Engineer: The target is phosphohistidine phosphatase SixA from unclassified Zetaproteobacteria.

Target sequence: MHVYLVQHGEALSSEENPARPLSAKGEENVRRMGDFLYKHSRLVVPEVLHSGKERTAQTAAILAGCHNAFFVAAASGLKPADDPALWALRLEARSEDVMLVGHLPHLQRLAGLLLCNDEALPLIRFRNACVVCLERDEARAWHIKWMMTPELLPD

Starting minibinder sequence: SEEFTFDTREDAFNFSRSVMADFLRMLGQNPSDARMAFRSLKETFEPDLSEPVTATANLGGKVLTFRIYEDDDGKIVVLVEIRDADDSN

Structure prediction before any mutation:
């Protein structure tokens, strides 16, 4: 089983726009990431869930469009300050792949909780529009399978 | 698109679940094969609905969209739309 942890693309400041949608650069980097992952790995994730914030919803919609994902929705427990234990429990009950589009520090805490049972460990340095693939093996242990960041993508 | 209003989140979810099941059957899918998506749909009704939230299913060139919020009277509103996936408006 795989979970794909995604930090939303670069967003406008609240002064620029209170809803904080993606910047033009943020949209482009998310689209480049989604196109790359589909083109080179045939990444297809059936469900793409986000926090409900404009920046995560836009990121989710772009990535889901690149992979023709079956289901895209807001889900509870993905906001920046939410307790990562909720999604750790939900993922334990899941057998199908899912993409989670969220924020820091929540994504960092969730990754630490899954990988080392310690949400305080800063194991992964997330970046805007990065995608981290975590894999759960048959022993139900989580591993980092790969991480991709926009600065590594071809022009 | 059509608007539907419910007294409770449970009724709004049960309606939305039946709409998604009908969408899947219309496209030749057994709803039991999409169990995770139905659980994910239920989780969409769990957050604070004072701001609208969206859930979208994309299958067979068709897109089913739910837009869900709580109105000023405390009623749960579900907007339902089905459209072609290649419709770029």

Analyst: All structures and binding changes here are computed predictions, not measurements.

Engineer: Rate the binder edit E43Y as positive, negative, or null for affinity.

Analyst: Strongly positive, by prediction. In the binder's second helix, E43 forms a salt bridge with target R90. Tyrosine gives up the charge but still lies against R90, reaches target A75 and W87, and makes a backbone hydrogen bond with target S76. Binder T44 also settles against target A74. This broader fit plausibly outweighs the lost bridge, and E43Y enters the parent sequence.

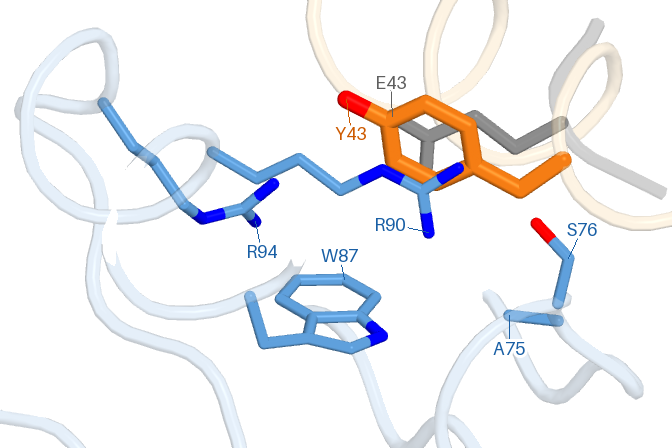
E43Y, with the old side chain gray, the new one orange, and target A75, S76, W87, R90 and R94 blue. Only one of the repeated predictions is pictured each time, with dashes for its possible hydrogen bonds; the text follows the consensus of the predictions, so the two can differ.

Engineer: Does Y43H make this a better binder?

Analyst: No, it is predicted to be far worse. The variant has no reliable placement on the target, so its contacts are unknown. The smaller, more polar ring may be unable to reproduce tyrosine's fit against target A75, W87 and R90. Y43 stays.

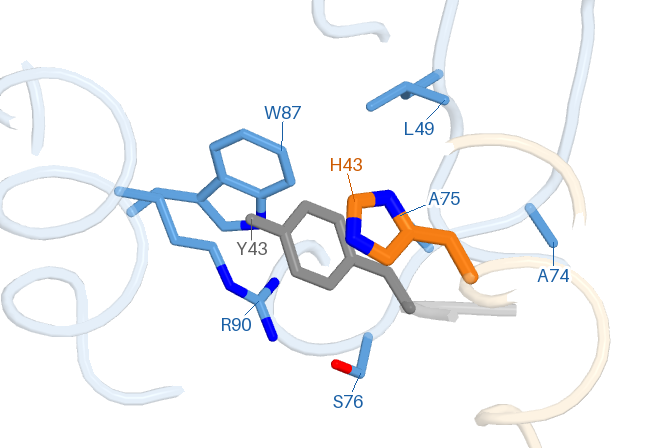
Y43H, shown with target A75, S76, W87 and R90.

Engineer: Do R39M and L41N together tend to improve or spoil binding?

Analyst: They are expected to spoil it badly. In the parent's second helix, R39 only grazes target A93, while L41 rests on target F71. The variant cannot be placed with confidence. Polar asparagine would be a poor partner for that phenyl ring, but this trial cannot separate the edits, and neither is kept.

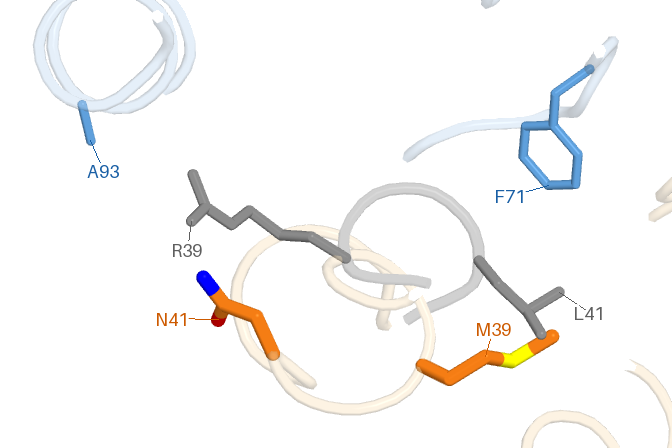
R39M and L41N laid onto the earlier design's pose, with target F71 and A93.

Engineer: Does E46H make this a weaker binder?

Analyst: Yes, a far weaker one in the prediction. Binder E46, at the end of the second helix, hydrogen-bonds to target S76 and forms a salt bridge with target R90. With histidine, no dependable binding arrangement emerges. Losing the negative charge beside that arginine is a likely cause, and E46 remains.

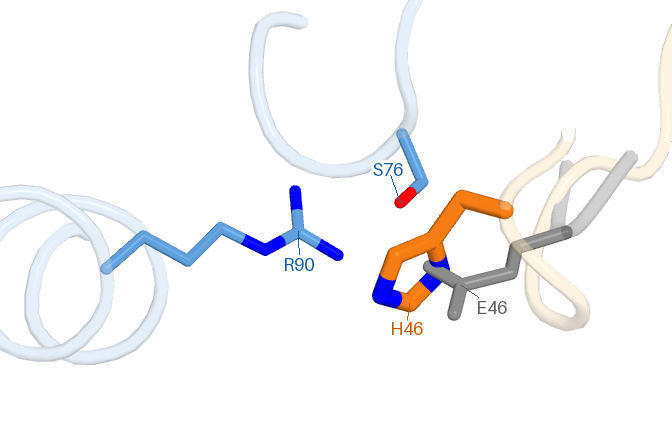
E46H laid onto the earlier design's pose, with target S76 and R90.

Engineer: Rate L41I as positive, negative, or null.

Analyst: Strongly negative for predicted affinity. Leucine contacts target F71, whereas the isoleucine variant has no trustworthy pose. Both are hydrophobic and equal in size, so shape probably matters: isoleucine branches nearer the backbone, which may disturb the helix or its fit against the ring. The parent keeps L41.

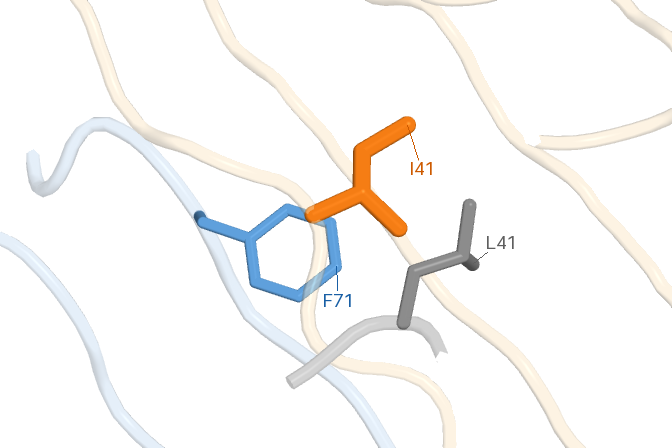
L41I laid onto the earlier design's pose, with target F71.

Engineer: Do M26E and N58R together make a better binder?

Analyst: Yes, they are predicted to. Position 26, in the binder's first helix, has no consistent target contact before or after. On the second strand, R58 keeps the backbone hydrogen bond to target F70 and leans against target N68, to which asparagine makes a hydrogen bond. Binder L59 loses contact with F70. These contacts don't explain the gain, and neither edit can be credited alone. Both join the parent sequence.

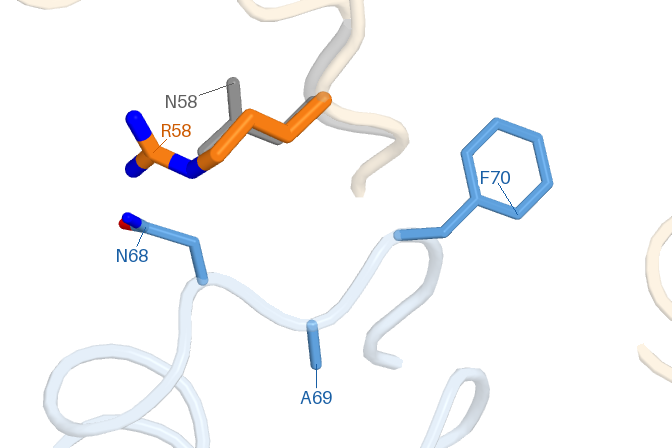
N58R, shown with target N68, A69 and F70.

Engineer: Does P47V tend to improve or spoil binding?

Analyst: It tends to improve modelled binding. In the loop after the binder's second helix, proline touches target S76, while valine sits against target A74 and A75. Its small nonpolar side chain seems well suited to those alanines, and removing proline may also let the loop adjust. P47V is carried forward.

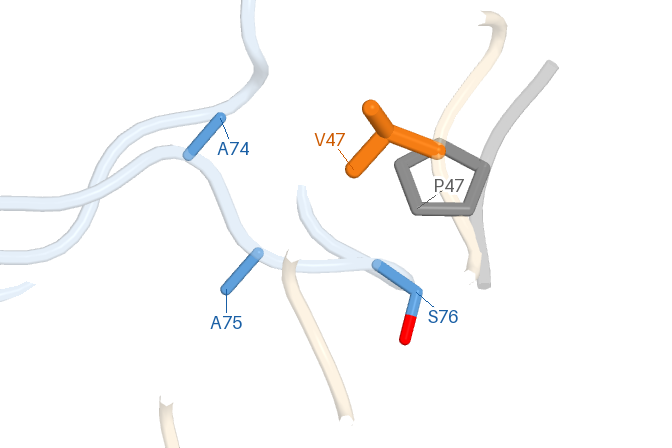
P47V, shown with target A74, A75 and S76.

Engineer: Is the binder weaker with M36Y and A37K?

Analyst: Yes, it is predicted to be much weaker. In the second helix, M36 spreads across target P46, E47, F70, R94 and E96, and A37 tucks against target F70 and F71. The variant adopts a different pose, with Y36 on target A69 and K37 just brushing E47 and E96. The bulkier pair probably cannot fit the original site, though either edit could be responsible. Both are dropped.

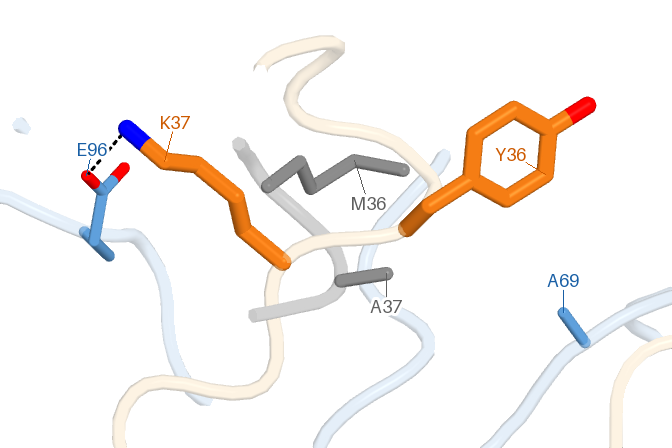
M36Y and A37K, with the old binder laid onto the new pose beside target A69 and E96.

Engineer: Rate D33Y as positive, negative, or null for affinity.

Analyst: Null, by prediction. D33, in the binder's second helix, scarcely reaches target F70, and tyrosine makes fuller contact. Binder L24, M36 and A37 already touch that ring, so more coverage may add little. The parent sequence is unchanged.

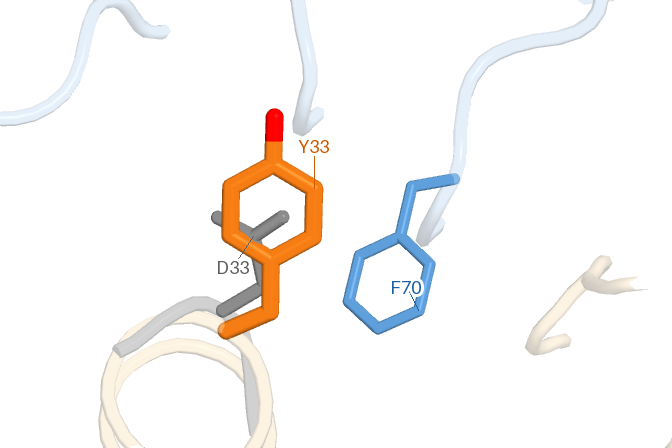
D33Y, shown with target F70.

Engineer: Does N89S make a better binder?

Analyst: No, its computed binding is about the same. This is the binder's C-terminal residue, where neither asparagine nor serine holds a lasting contact with the target. N89 stays.

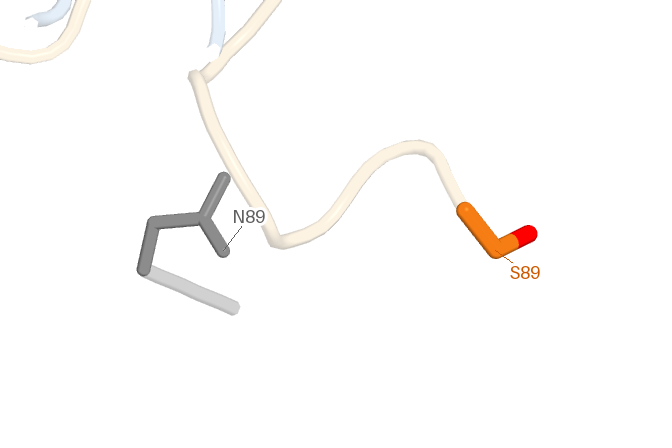
N89S, with the old binder laid onto the new pose and no target residue close enough to draw.

Engineer: Does D33Y combined with T54E improve or spoil binding?

Analyst: It seems to do neither in the prediction. Y33 now meets target P46 as well as F70. On the binder's second strand, E54 makes the same backbone hydrogen bond to target A74 as threonine. That bond uses no side-chain atoms, which may be why the swap is tolerated. Neither edit is adopted.

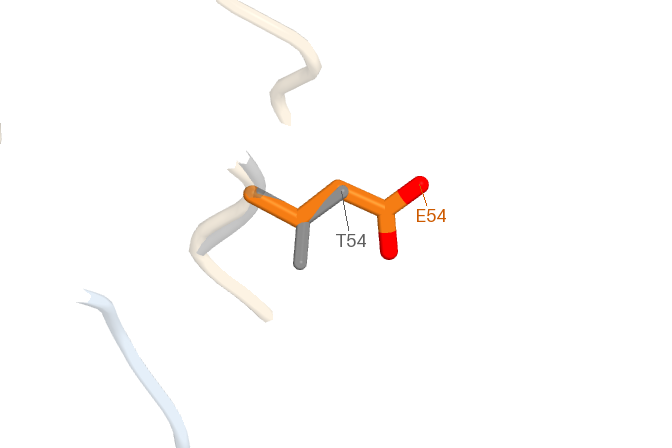
T54E, with no target residue close enough to draw.

Engineer: Does Y43D weaken the binder?

Analyst: It is not predicted to be weaker, just about equivalent. Aspartate loses tyrosine's contact with target W87, but touches target A75, hydrogen-bonds to S76 and forms a salt bridge with R90. An aromatic ring therefore looks optional. What aspartate and tyrosine share, and the original glutamate lacks, is engagement of A75 and S76 alongside R90. The parent retains Y43.

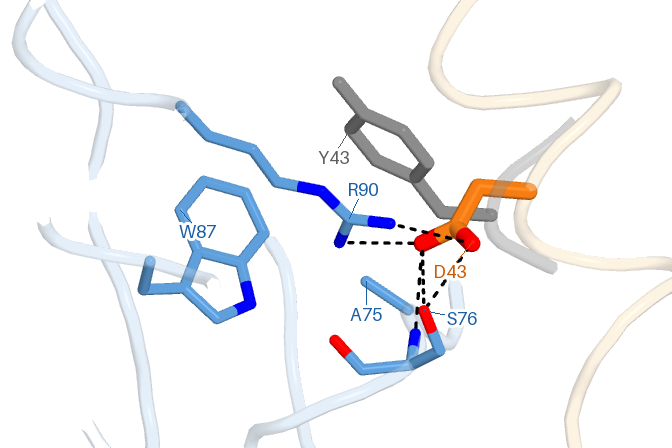
Y43D, shown with target A75, S76, W87 and R90.

Engineer: Rate V47T as positive, negative, or null.

Analyst: Null for expected affinity. Threonine has nearly valine's shape and keeps its contacts with target A74 and A75, suggesting that shape counts for more than polarity here. A salt bridge appears between binder D48 and target K79 without a clear benefit. V47 stays.

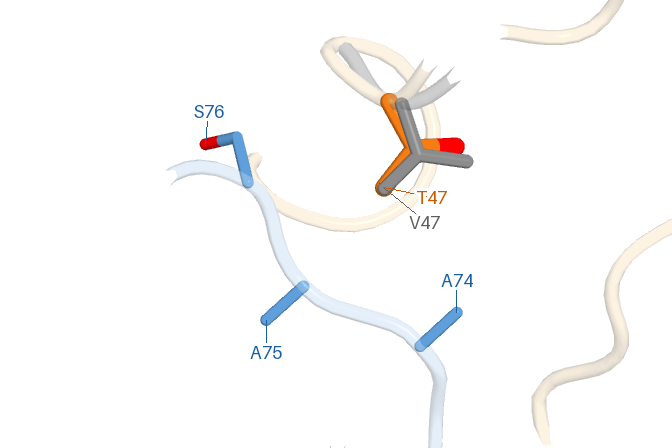
V47T, shown with target A74, A75 and S76.

Engineer: Does R58T make this a better binder?

Analyst: No, it is predicted to be much the same. Threonine loses arginine's contact with target N68 but preserves the backbone hydrogen bond to target F70. Elsewhere, binder A34 replaces Q29 against F70, and binder M36 loses touch with target P46 and E47. The long side chain seems dispensable, though the parent keeps it.

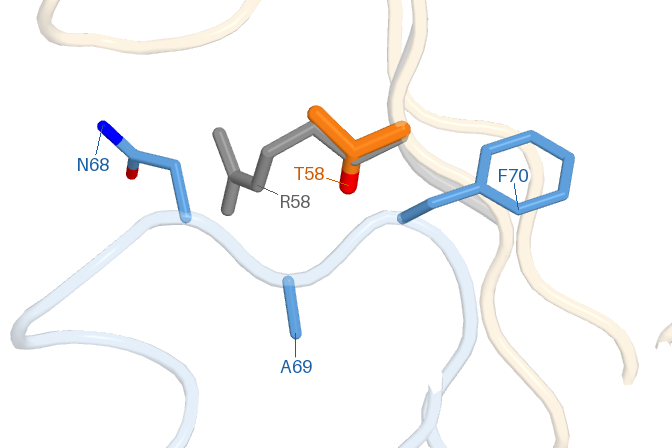
R58T, shown with target N68, A69 and F70.

Engineer: Does Y43W tend to improve or spoil binding?

Analyst: It spoils predicted binding severely. Tryptophan loses tyrosine's contacts with target A75, S76, W87 and R90, and only skims R94. The disruption extends to the binder's second strand, where T54 loses its backbone bond to target A74. The larger ring may not fit where tyrosine and aspartate do. The edit is discarded.

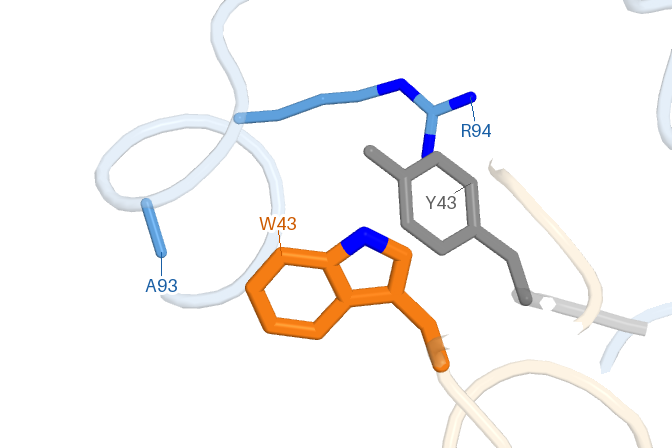
Y43W, with the old binder laid onto the new pose beside target A93 and R94.

Engineer: Do S40D and E46T make the binder weaker?

Analyst: Yes, it is modelled as weaker. S40, in the second helix, hydrogen-bonds to target E47. Aspartate still touches target L49 and F71 and gains a salt bridge to R94, but puts a negative charge beside E47. Binder T46 keeps a hydrogen bond to target S76 but cannot form the salt bridge with R90. Repulsion, the lost bridge or both could explain the decline. Neither edit is kept.

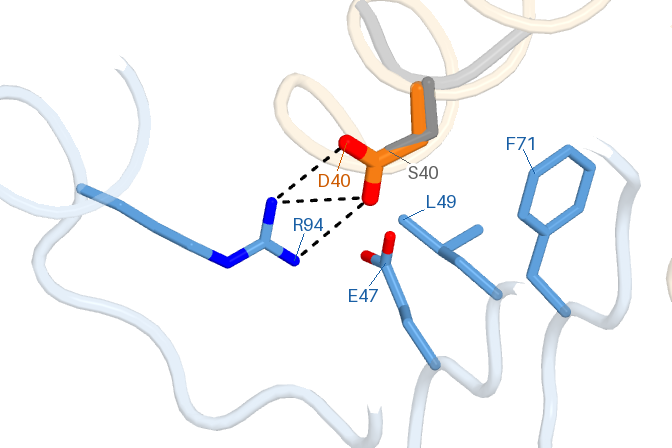
S40D, shown with target E47, L49, F71 and R94.

Engineer: Rate R58N as positive, negative, or null.

Analyst: Null, as predicted binding goes. The restored asparagine trades contact with target N68 for a hydrogen bond to the backbone of target A69, while the backbone bond to F70 persists. Arginine, threonine and asparagine all fare alike in this background. That casts doubt on N58R as the source of the earlier gain, without establishing M26E, which is never tried alone. R58 remains.

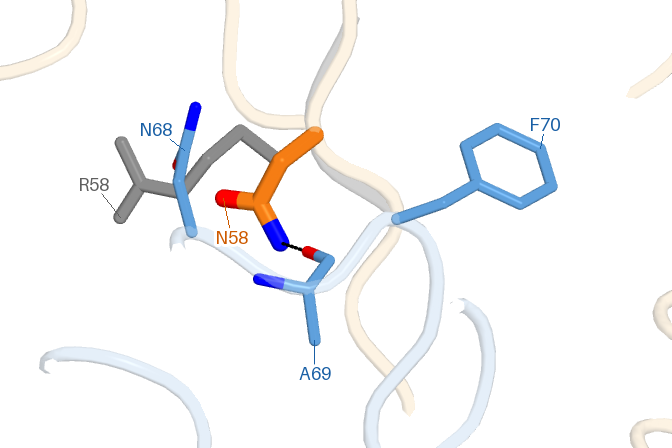
R58N, shown with target N68, A69 and F70.

Engineer: Which design is best overall?

Analyst: The parent sequence carrying M26E, E43Y, P47V and N58R. It is predicted to bind far better than the start, with a confidently modelled interface.

Final sequence: SEEFTFDTREDAFNFSRSVMADFLRELGQNPSDARMAFRSLKYTFEVDLSEPVTATARLGGKVLTFRIYEDDDGKIVVLVEIRDADDSN

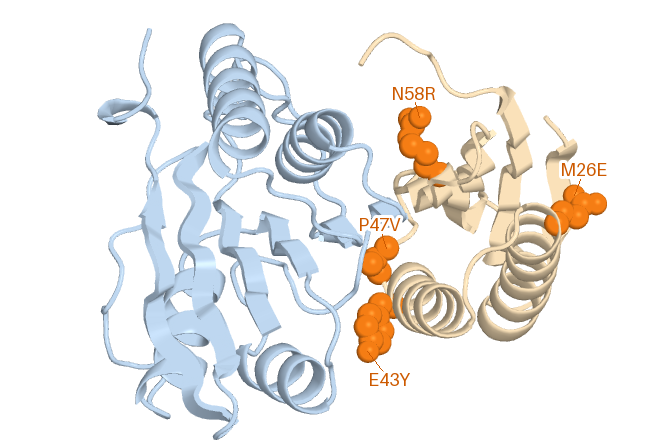
The whole final complex, with the target pale blue, the binder pale orange, and the side chains of M26E, E43Y, P47V and N58R as orange spheres.

Engineer: What does this target want from a binder?

Analyst: The predictions favor a strand and a helix working together. Binder positions 54, 56 and 58 pair through their backbones with target A74, V72 and F70, and the side chains tried at 54 and 58 matter little. Binder M20, L24, M36, A37, L41, A55 and A57 provide nonpolar cover for target F70 and F71, with leucine strongly preferred to isoleucine at 41.

Along the helix, they favor tyrosine or aspartate at 43, engaging target A75, S76 and R90, and glutamate at 46 to pair with R90. The best design also keeps a small, neutral hydrogen-bonding serine at 40 beside target E47. At 47, a compact branched residue, valine or threonine, suits target A74 and A75.

The predictions disfavor histidine or tryptophan at 43 and histidine at 46. They also disfavor the pairs M36Y with A37K, R39M with L41N, and S40D with E46T, although the share of each edit is unresolved.